The target was Protein SMALL AUXIN UP-REGULATED RNA 51, from Brassiceae.

Target sequence: MGVERGSGKGLKQMLKRCSSLGKKSNVHVNNSNGVPKGHFVVYVGLSRSRHVIPISFLTHPIFQMLLRQSEEEFGFYQDNGITIPCDEDFFLSLIFSINKP

Starting nanobody, numbered sequentially along the chain: DVQLVESGGGLVQPGGSLRLSCAASGFTSSIYLMGWFRQAPGKEREFIGAIRVSDNRAFYAVSVKGRFTISRDNSKNTLYLQMNSLRPEDTAVYYCAARLRSKPHSLDAKYWGQGTLVTVSS

Predicted starting complex, target first:
Amino acid sequence: MGVERGSGKGLKQMLKRCSSLGKKSNVHVNNSNGVPKGHFVVYVGLSRSRHVIPISFLTHPIFQMLLRQSEEEFGFYQDNGITIPCDEDFFLSLIFSINKP
Amino acid sequence: DVQLVESGGGLVQPGGSLRLSCAASGFTSSIYLMGWFRQAPGKEREFIGAIRVSDNRAFYAVSVKGRFTISRDNSKNTLYLQMNSLRPEDTAVYYCAARLRSKPHSLDAKYWGQGTLVTVSS
């Protein structure tokens, strides 16, 4: 089976992963830290601050830019969850700016 | 339901200062972020800055960093925007906004005030 190539293919794989994570129930998550259906978790910056993100954010170009940066820096197969390599303040400003569900 | 009411807008000279207030009421315990946006005539709404309610950590857009300060009075659920060194390009309607913590069935959990006009002119 051929492997897709190019920078755009990395983003498509990350979007698929996030969408799949959001569709699955939280059967394997710690009960004290469960993730609601329709959401997925990312870890932001050097502190790896945990943020629960609605799947609806996957359609926003701003969030897609963050996922592209994640794949570029850490690859698609990240063993410790999806890491966003940006400052937490910058991340929060982007999340707050997203208006459409 | 959360209600946000801005106040403090008005006319100010270039180089001047102005302080805006935003009083939050209703089910305020779920607020995750509170902050300010502005919209000049004919332009898109622009993020200014916000505060994370849990620890009062403030963060700002580059265009206003160093000139604007956000603070919050926890006891009164009131958010403030201190604007210093104002310029004509700061003229806009300023909106307070709040984003609630994510829940499975709360997809549009962002609330807006009605806005307060700030005019910076000689």

All structures and binding effects here came from computation, not measurement.

The first step changed the binder's alanine 98 to threonine in CDR3, where the alanine grazed target Phe96. Predicted affinity held steady, and the starting design remained the template. Threonine made the same glancing contact, apparently adding nothing useful.

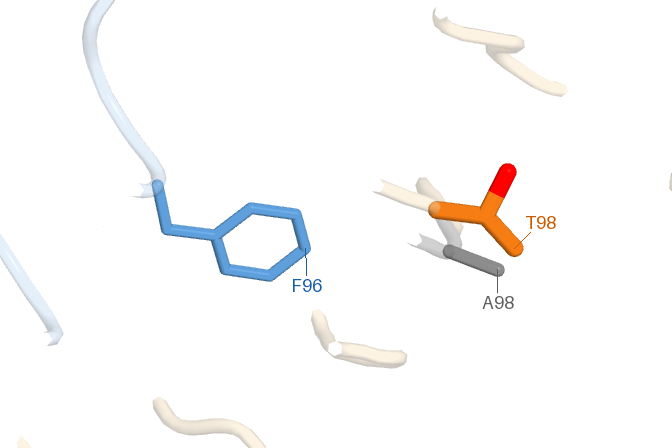
Alanine 98 to threonine beside target Phe96, with the old side chain gray, the new one orange and the target blue. Here and below, any dashes link polar atoms that lie close in one sampled model; the text counts only contacts that most of the models share.

Next came lysine 110 to tryptophan. This CDR3 lysine lay against target Phe96 and hydrogen-bonded to its backbone and to target Asn99. Think of this as a large downgrade to predicted binding. No reliable pose emerged; a bulky indole probably could not replace those polar contacts.

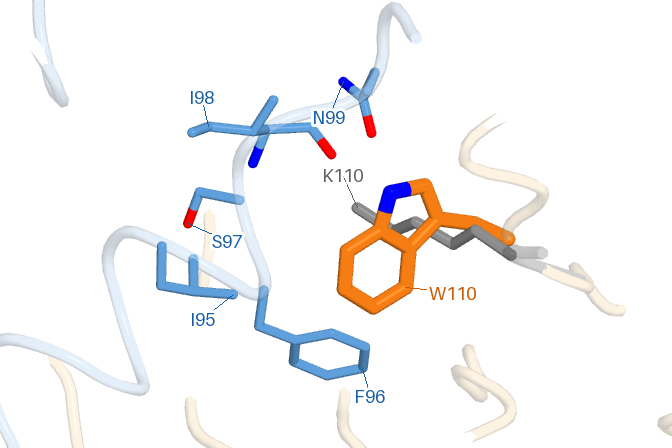
Lysine 110 to tryptophan, overlaid on the template pose near target Phe96 and Asn99.

Methionine 34 to tyrosine in CDR1 was paired with arginine 99 to methionine in CDR3. Met34 brushed target Phe96, while Arg99 rested on that residue and hydrogen-bonded to the target's Ile98 backbone. The computed verdict was an impaired binder. The complex could not be modelled confidently, and neither substitution could be blamed alone.

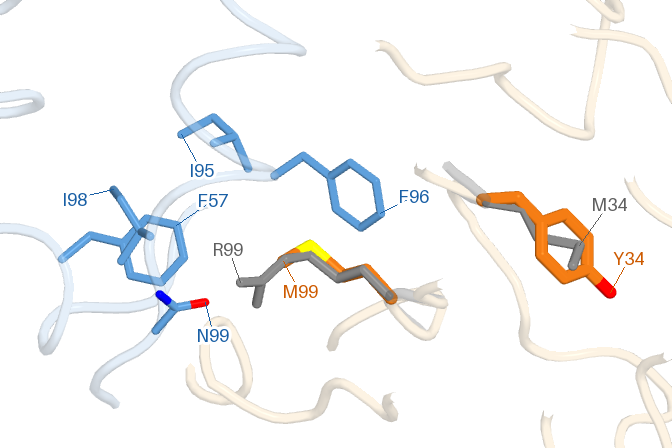
Methionine 34 to tyrosine and arginine 99 to methionine, overlaid near target Phe96 and Ile98.

In CDR2, arginine 52 to tyrosine replaced a salt-bridge partner of target Glu88. Predicted affinity fell sharply. There was no trustworthy pose, but losing the positive charge opposite that carboxylate was a likely cause.

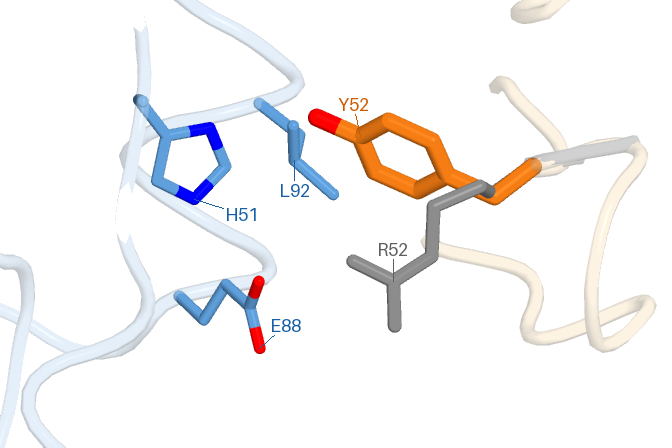
Arginine 52 to tyrosine, overlaid near target His51, Glu88 and Leu92.

Aspartate 108 to glycine removed a CDR3 side chain with no persistent target contact. This counted as an upgrade to predicted binding and became the template. Glycine made no lasting contact either, but binder Arg99 gained a hydrogen bond to the target's Phe96 backbone, and binder Ser102 and Leu107 settled against target Pro54 and Pro101, respectively. Glycine may have freed the loop to fit better.

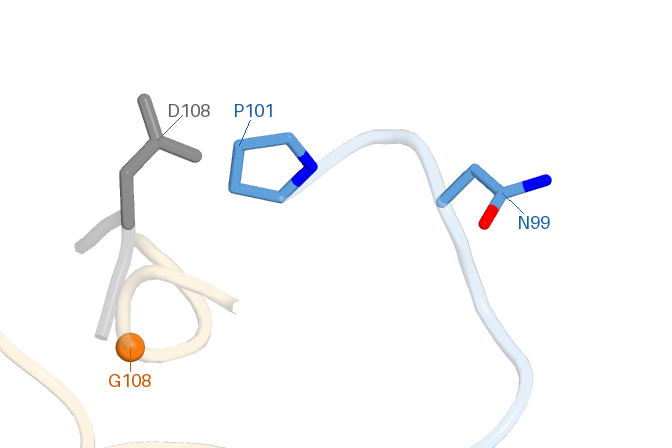
Aspartate 108 to glycine near target Asn99 and Pro101.

Leucine 33 to isoleucine altered a CDR1 residue resting on target Phe96. The prediction was an equivalent binder, so the template stayed. Isoleucine kept that hydrophobic contact, and gains and losses along CDR3 seemingly cancelled.

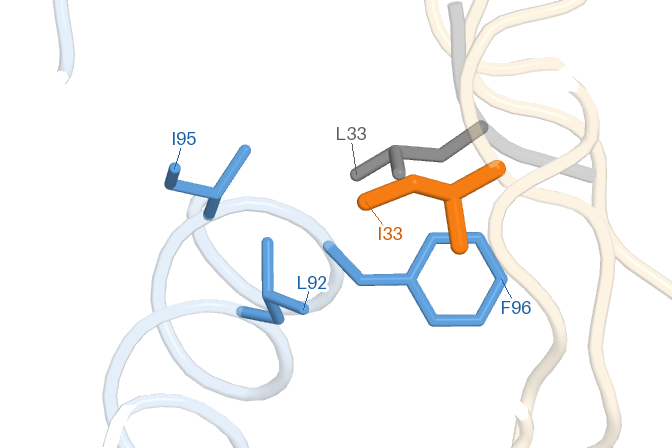
Leucine 33 to isoleucine beside target Leu92, Ile95 and Phe96.

Phenylalanine 59 to leucine in CDR2 came with serine 102 to histidine in CDR3. The phenylalanine covered target Asp89, Leu92 and Ser93; the serine hydrogen-bonded to target His39 and touched Pro54. Modelled affinity dropped steeply. Leucine kept the same neighbours, while histidine moved to target Pro36 and Val52 without the hydrogen bond. Either change could have been costly.

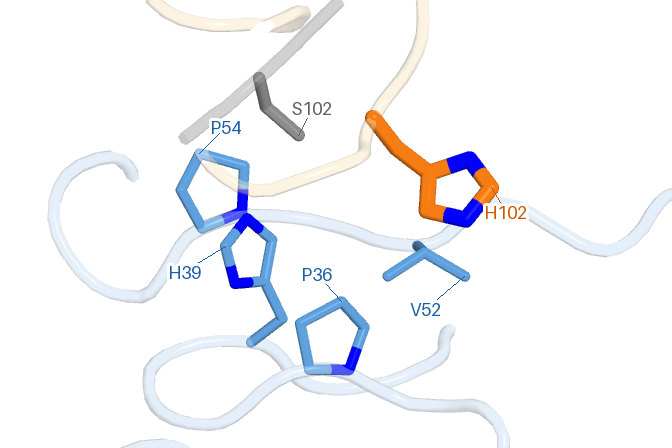
Serine 102 to histidine among target Pro36, His39, Val52 and Pro54.

Proline 104 to valine changed a CDR3 residue that skimmed target Lys37 and His39. It was neutral for predicted binding and was not kept. Valine leaned on target Pro36 and binder Leu107 reached target Ile95, but binder Ser102 left target Pro54, perhaps an even trade.

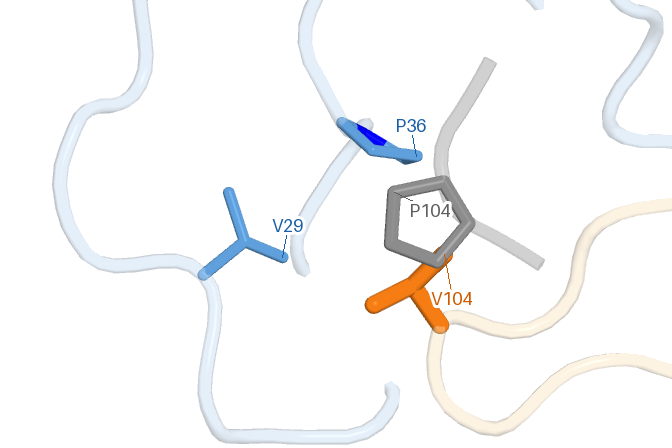
Proline 104 to valine near target Val29 and Pro36, with the old binder overlaid on the new pose.

The next step combined glycine 35 to alanine in CDR1 with serine 106 to proline in CDR3. The glycine just reached target Phe96, and the serine grazed target Pro54, Ser56 and Pro101. The computed verdict was a badly impaired binder, without a dependable pose. The added methyl may have crowded target Phe96, or proline may have distorted the loop.

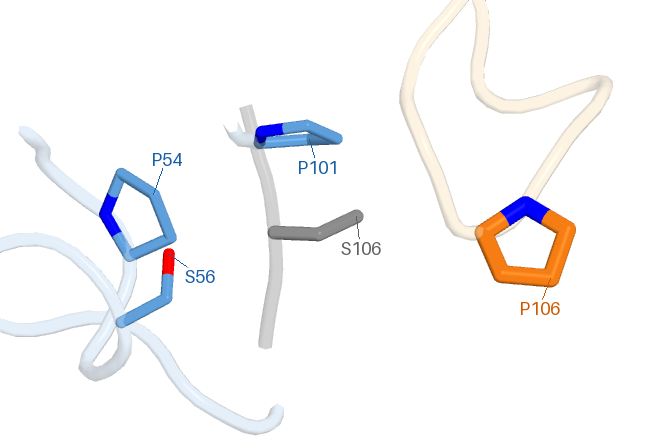
Serine 106 to proline, overlaid near target Pro54, Ser56 and Pro101.

Arginine 99 to valine accompanied proline 104 to tyrosine. The arginine lay on target Phe96 and hydrogen-bonded to the target backbone at Ile95, Phe96 and Ile98; the proline brushed target Lys37 and His39. Expected affinity fell a long way. With no credible pose, the cause could not be assigned to either substitution.

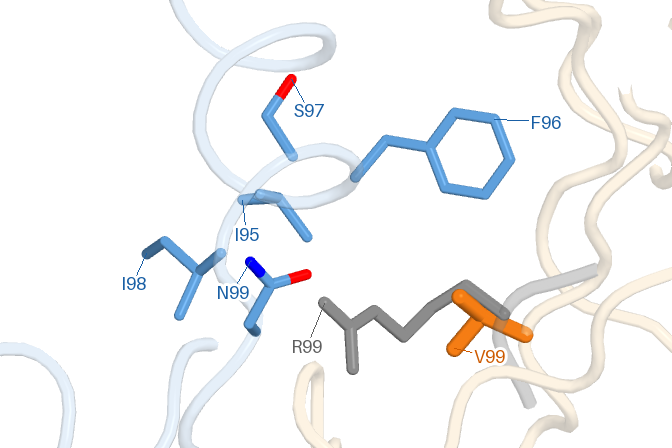
Arginine 99 to valine, overlaid near target Ile95, Phe96 and Ile98.

Phenylalanine 59 to leucine was then made alone, removing the ring from target Asp89, Leu92 and Ser93. It amounted to a severe downgrade in predicted binding. Leucine touched the same residues, but the binder shifted and lost the CDR3 contacts gained with Gly108. The broad ring probably seated the binder on this helix, and its loss could account for the earlier paired result.

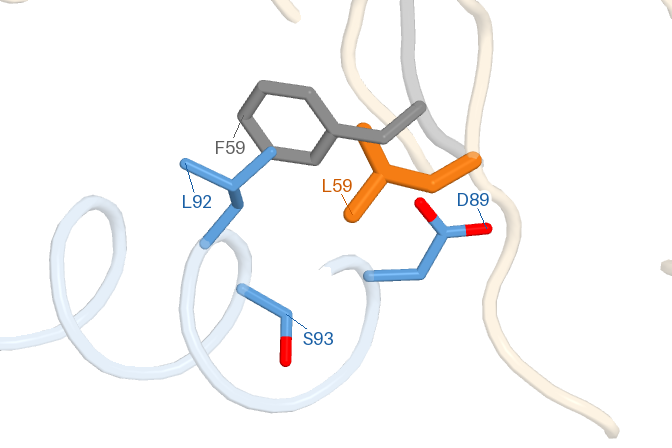
Phenylalanine 59 to leucine against target Asp89, Leu92 and Ser93.

Tyrosine 32 to tryptophan enlarged a CDR1 residue that, in this template, lightly touched target His51, Leu92 and Ile95. The prediction was a weaker binder. Tryptophan actually sat more firmly on target Leu92 and Ile95, so the contacts did not explain the loss.

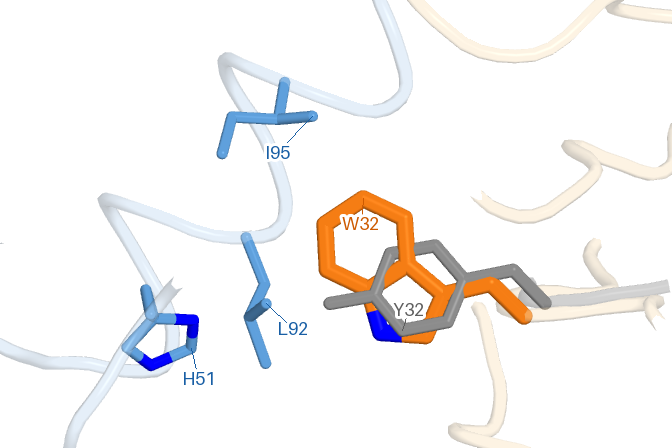
Tyrosine 32 to tryptophan beside target His51, Leu92 and Ile95.

Tyrosine 32 to glycine took away the same lightly engaged ring. Predicted affinity fell. Glycine had no stable contact with the target, and with both extremes disfavored, tyrosine's size seemed to suit the site.

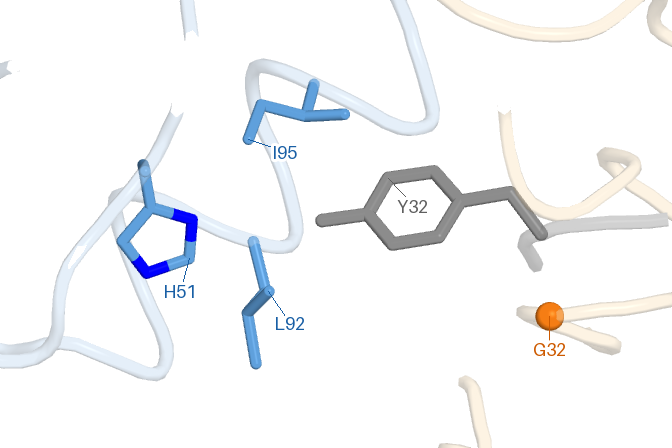
Tyrosine 32 to glycine beside target His51, Leu92 and Ile95.

Arginine 99 to leucine replaced the side chain that lay on target Phe96 and bonded to the surrounding backbone. Think of it as neutral for predicted binding; the template kept arginine. The pose shifted and the hydrogen bonds went, but leucine still covered target Phe96, suggesting that nonpolar contact mattered more here.

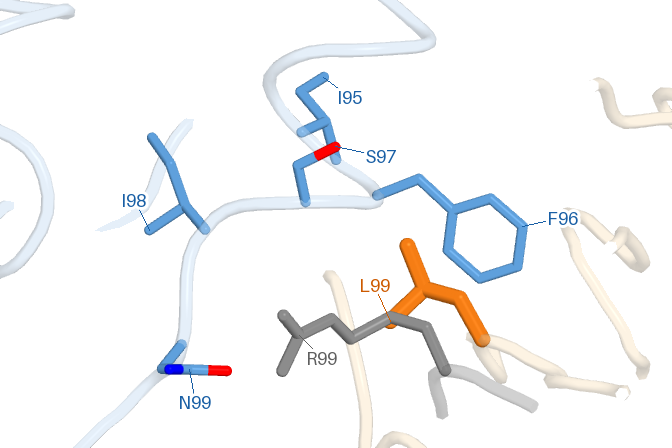
Arginine 99 to leucine near target Ile95, Phe96 and Ile98.

Glycine 35 to aspartate was coupled with serine 106 to threonine. The old residues made only marginal contacts, glycine with target Phe96 and serine with target Pro54, Ser56 and Pro101. The modelled verdict was a much poorer binder, with no reliable pose. A carboxylate near the target's aromatic ring was a plausible cause, though it was never isolated.

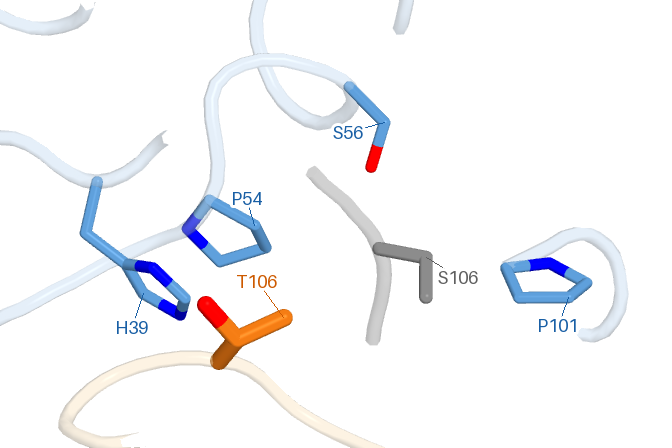
Serine 106 to threonine, overlaid near target His39, Pro54, Ser56 and Pro101.

Alanine 50 to phenylalanine put a ring where a CDR2 methyl had met target Phe96. Predicted affinity dropped heavily. The ring reached target Leu92 and Ser93 as well, but the pose moved and binder Phe59 lost target Leu92. There was probably room for only a small side chain.

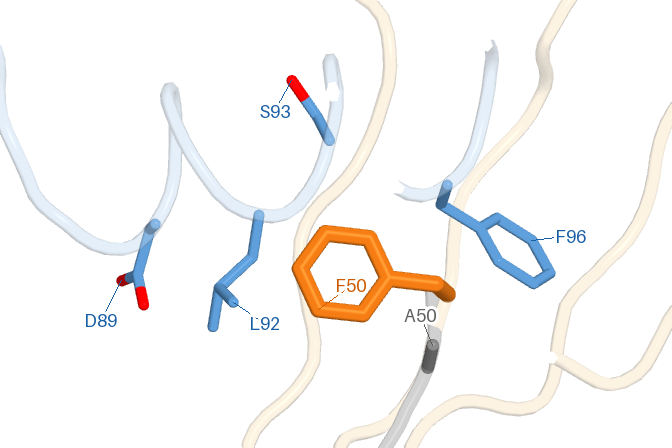
Alanine 50 to phenylalanine near target Asp89, Leu92, Ser93 and Phe96.

Arginine 52 to tyrosine was repeated on the Gly108 template, where the arginine still paired with target Glu88. It was again a major downgrade to computed binding. No convincing pose formed, consistent with a need for that salt bridge.

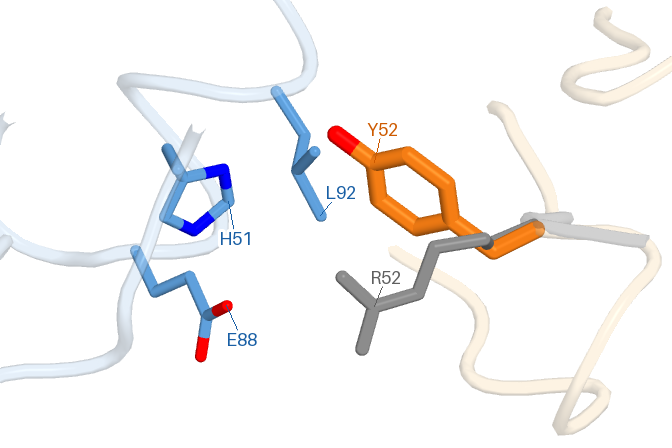
Arginine 52 to tyrosine, overlaid near target His51, Glu88 and Leu92.

Serine 106 to isoleucine replaced the small polar residue skimming target Pro54, Ser56 and Pro101. The prediction was an improved binder, which became the template. Isoleucine met target Pro36, binder His105 settled on target Pro36 and Val52, and binder Leu107 reached target Ile95. This nonpolar packing apparently outweighed the contacts lost by binder Arg99 and Ser102.

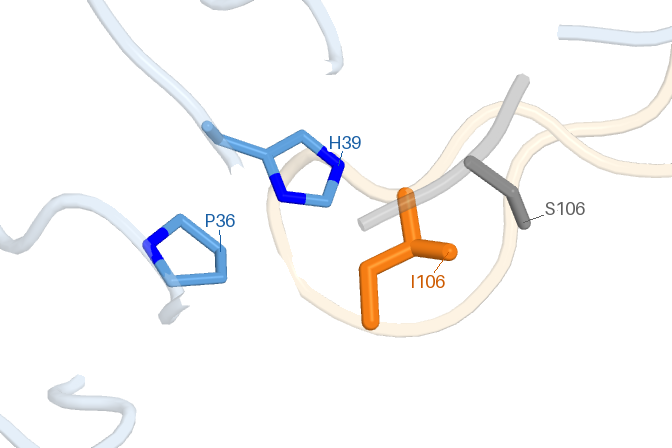
Serine 106 to isoleucine near target Pro36 and His39, with the old binder overlaid on the new pose.

Proline 104 to glycine came with glycine 108 to glutamate. The proline by now had no regular target contact, and Gly108 only brushed target Pro101. Predicted affinity rose, and both substitutions were kept. Gly104 grazed target Val52, while Glu108 lay on target Pro54 and hydrogen-bonded to Ser56. The backbone of binder Ile106 now bonded to target His39 and the target's Val52 backbone, although binder Arg57 lost its salt bridge to target Glu88 and binder Leu107 left target Phe57 and Ile95. Glycine may have let CDR3 align with the target strand, and glutamate may have reached where the original aspartate could not, but their effects were not separated.

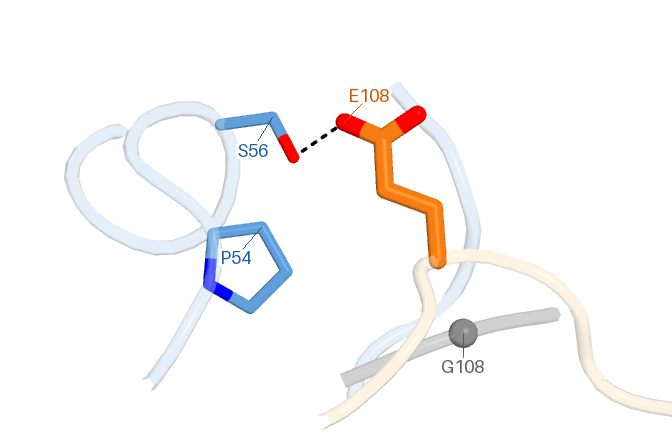
Glycine 108 to glutamate near target Pro54 and Ser56, with the old binder overlaid on the new pose.

That variant was the best overall and was predicted to bind far better than the start, differing from it by Gly104, Ile106 and Glu108.

Final sequence: DVQLVESGGGLVQPGGSLRLSCAASGFTSSIYLMGWFRQAPGKEREFIGAIRVSDNRAFYAVSVKGRFTISRDNSKNTLYLQMNSLRPEDTAVYYCAARLRSKGHILEAKYWGQGTLVTVSS

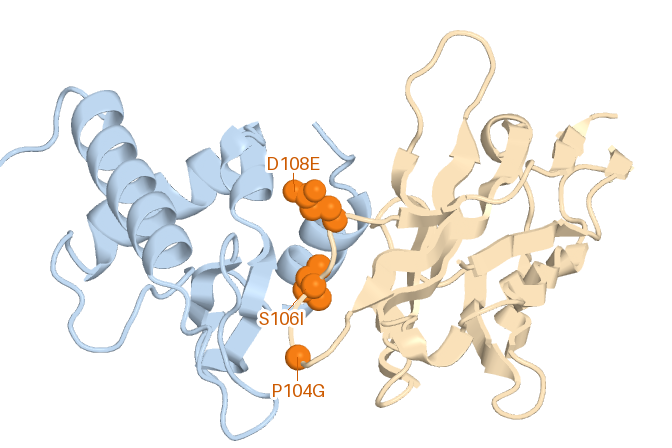
The final complex, with the target pale blue, the binder pale orange and the side chains that differ from the start as orange spheres.

Taken together, the predictions favored a binder that enclosed target Phe96 with Leu33, framework Phe37 and Phe47, the small Ala50 and Ala97, and either arginine or leucine at 99. Along that helix, they favored an aromatic Phe59 and a tyrosine at 32 on the binder, with Arg52 and Arg57 facing target Glu88 and Asp89, and binder Lys110 bonding to the helix's end. The gains lay in CDR3, where a hydrophobic residue at 106, with glycine at 104 and glutamate at 108, engaged the target strands around His39 and Val52. They disfavored bulky rings at binder positions 50 and 110, tyrosine at 52, leucine at 59, and tryptophan or glycine at 32. Replacing binder Met34 or Gly35 also looked risky, though only paired substitutions tested it.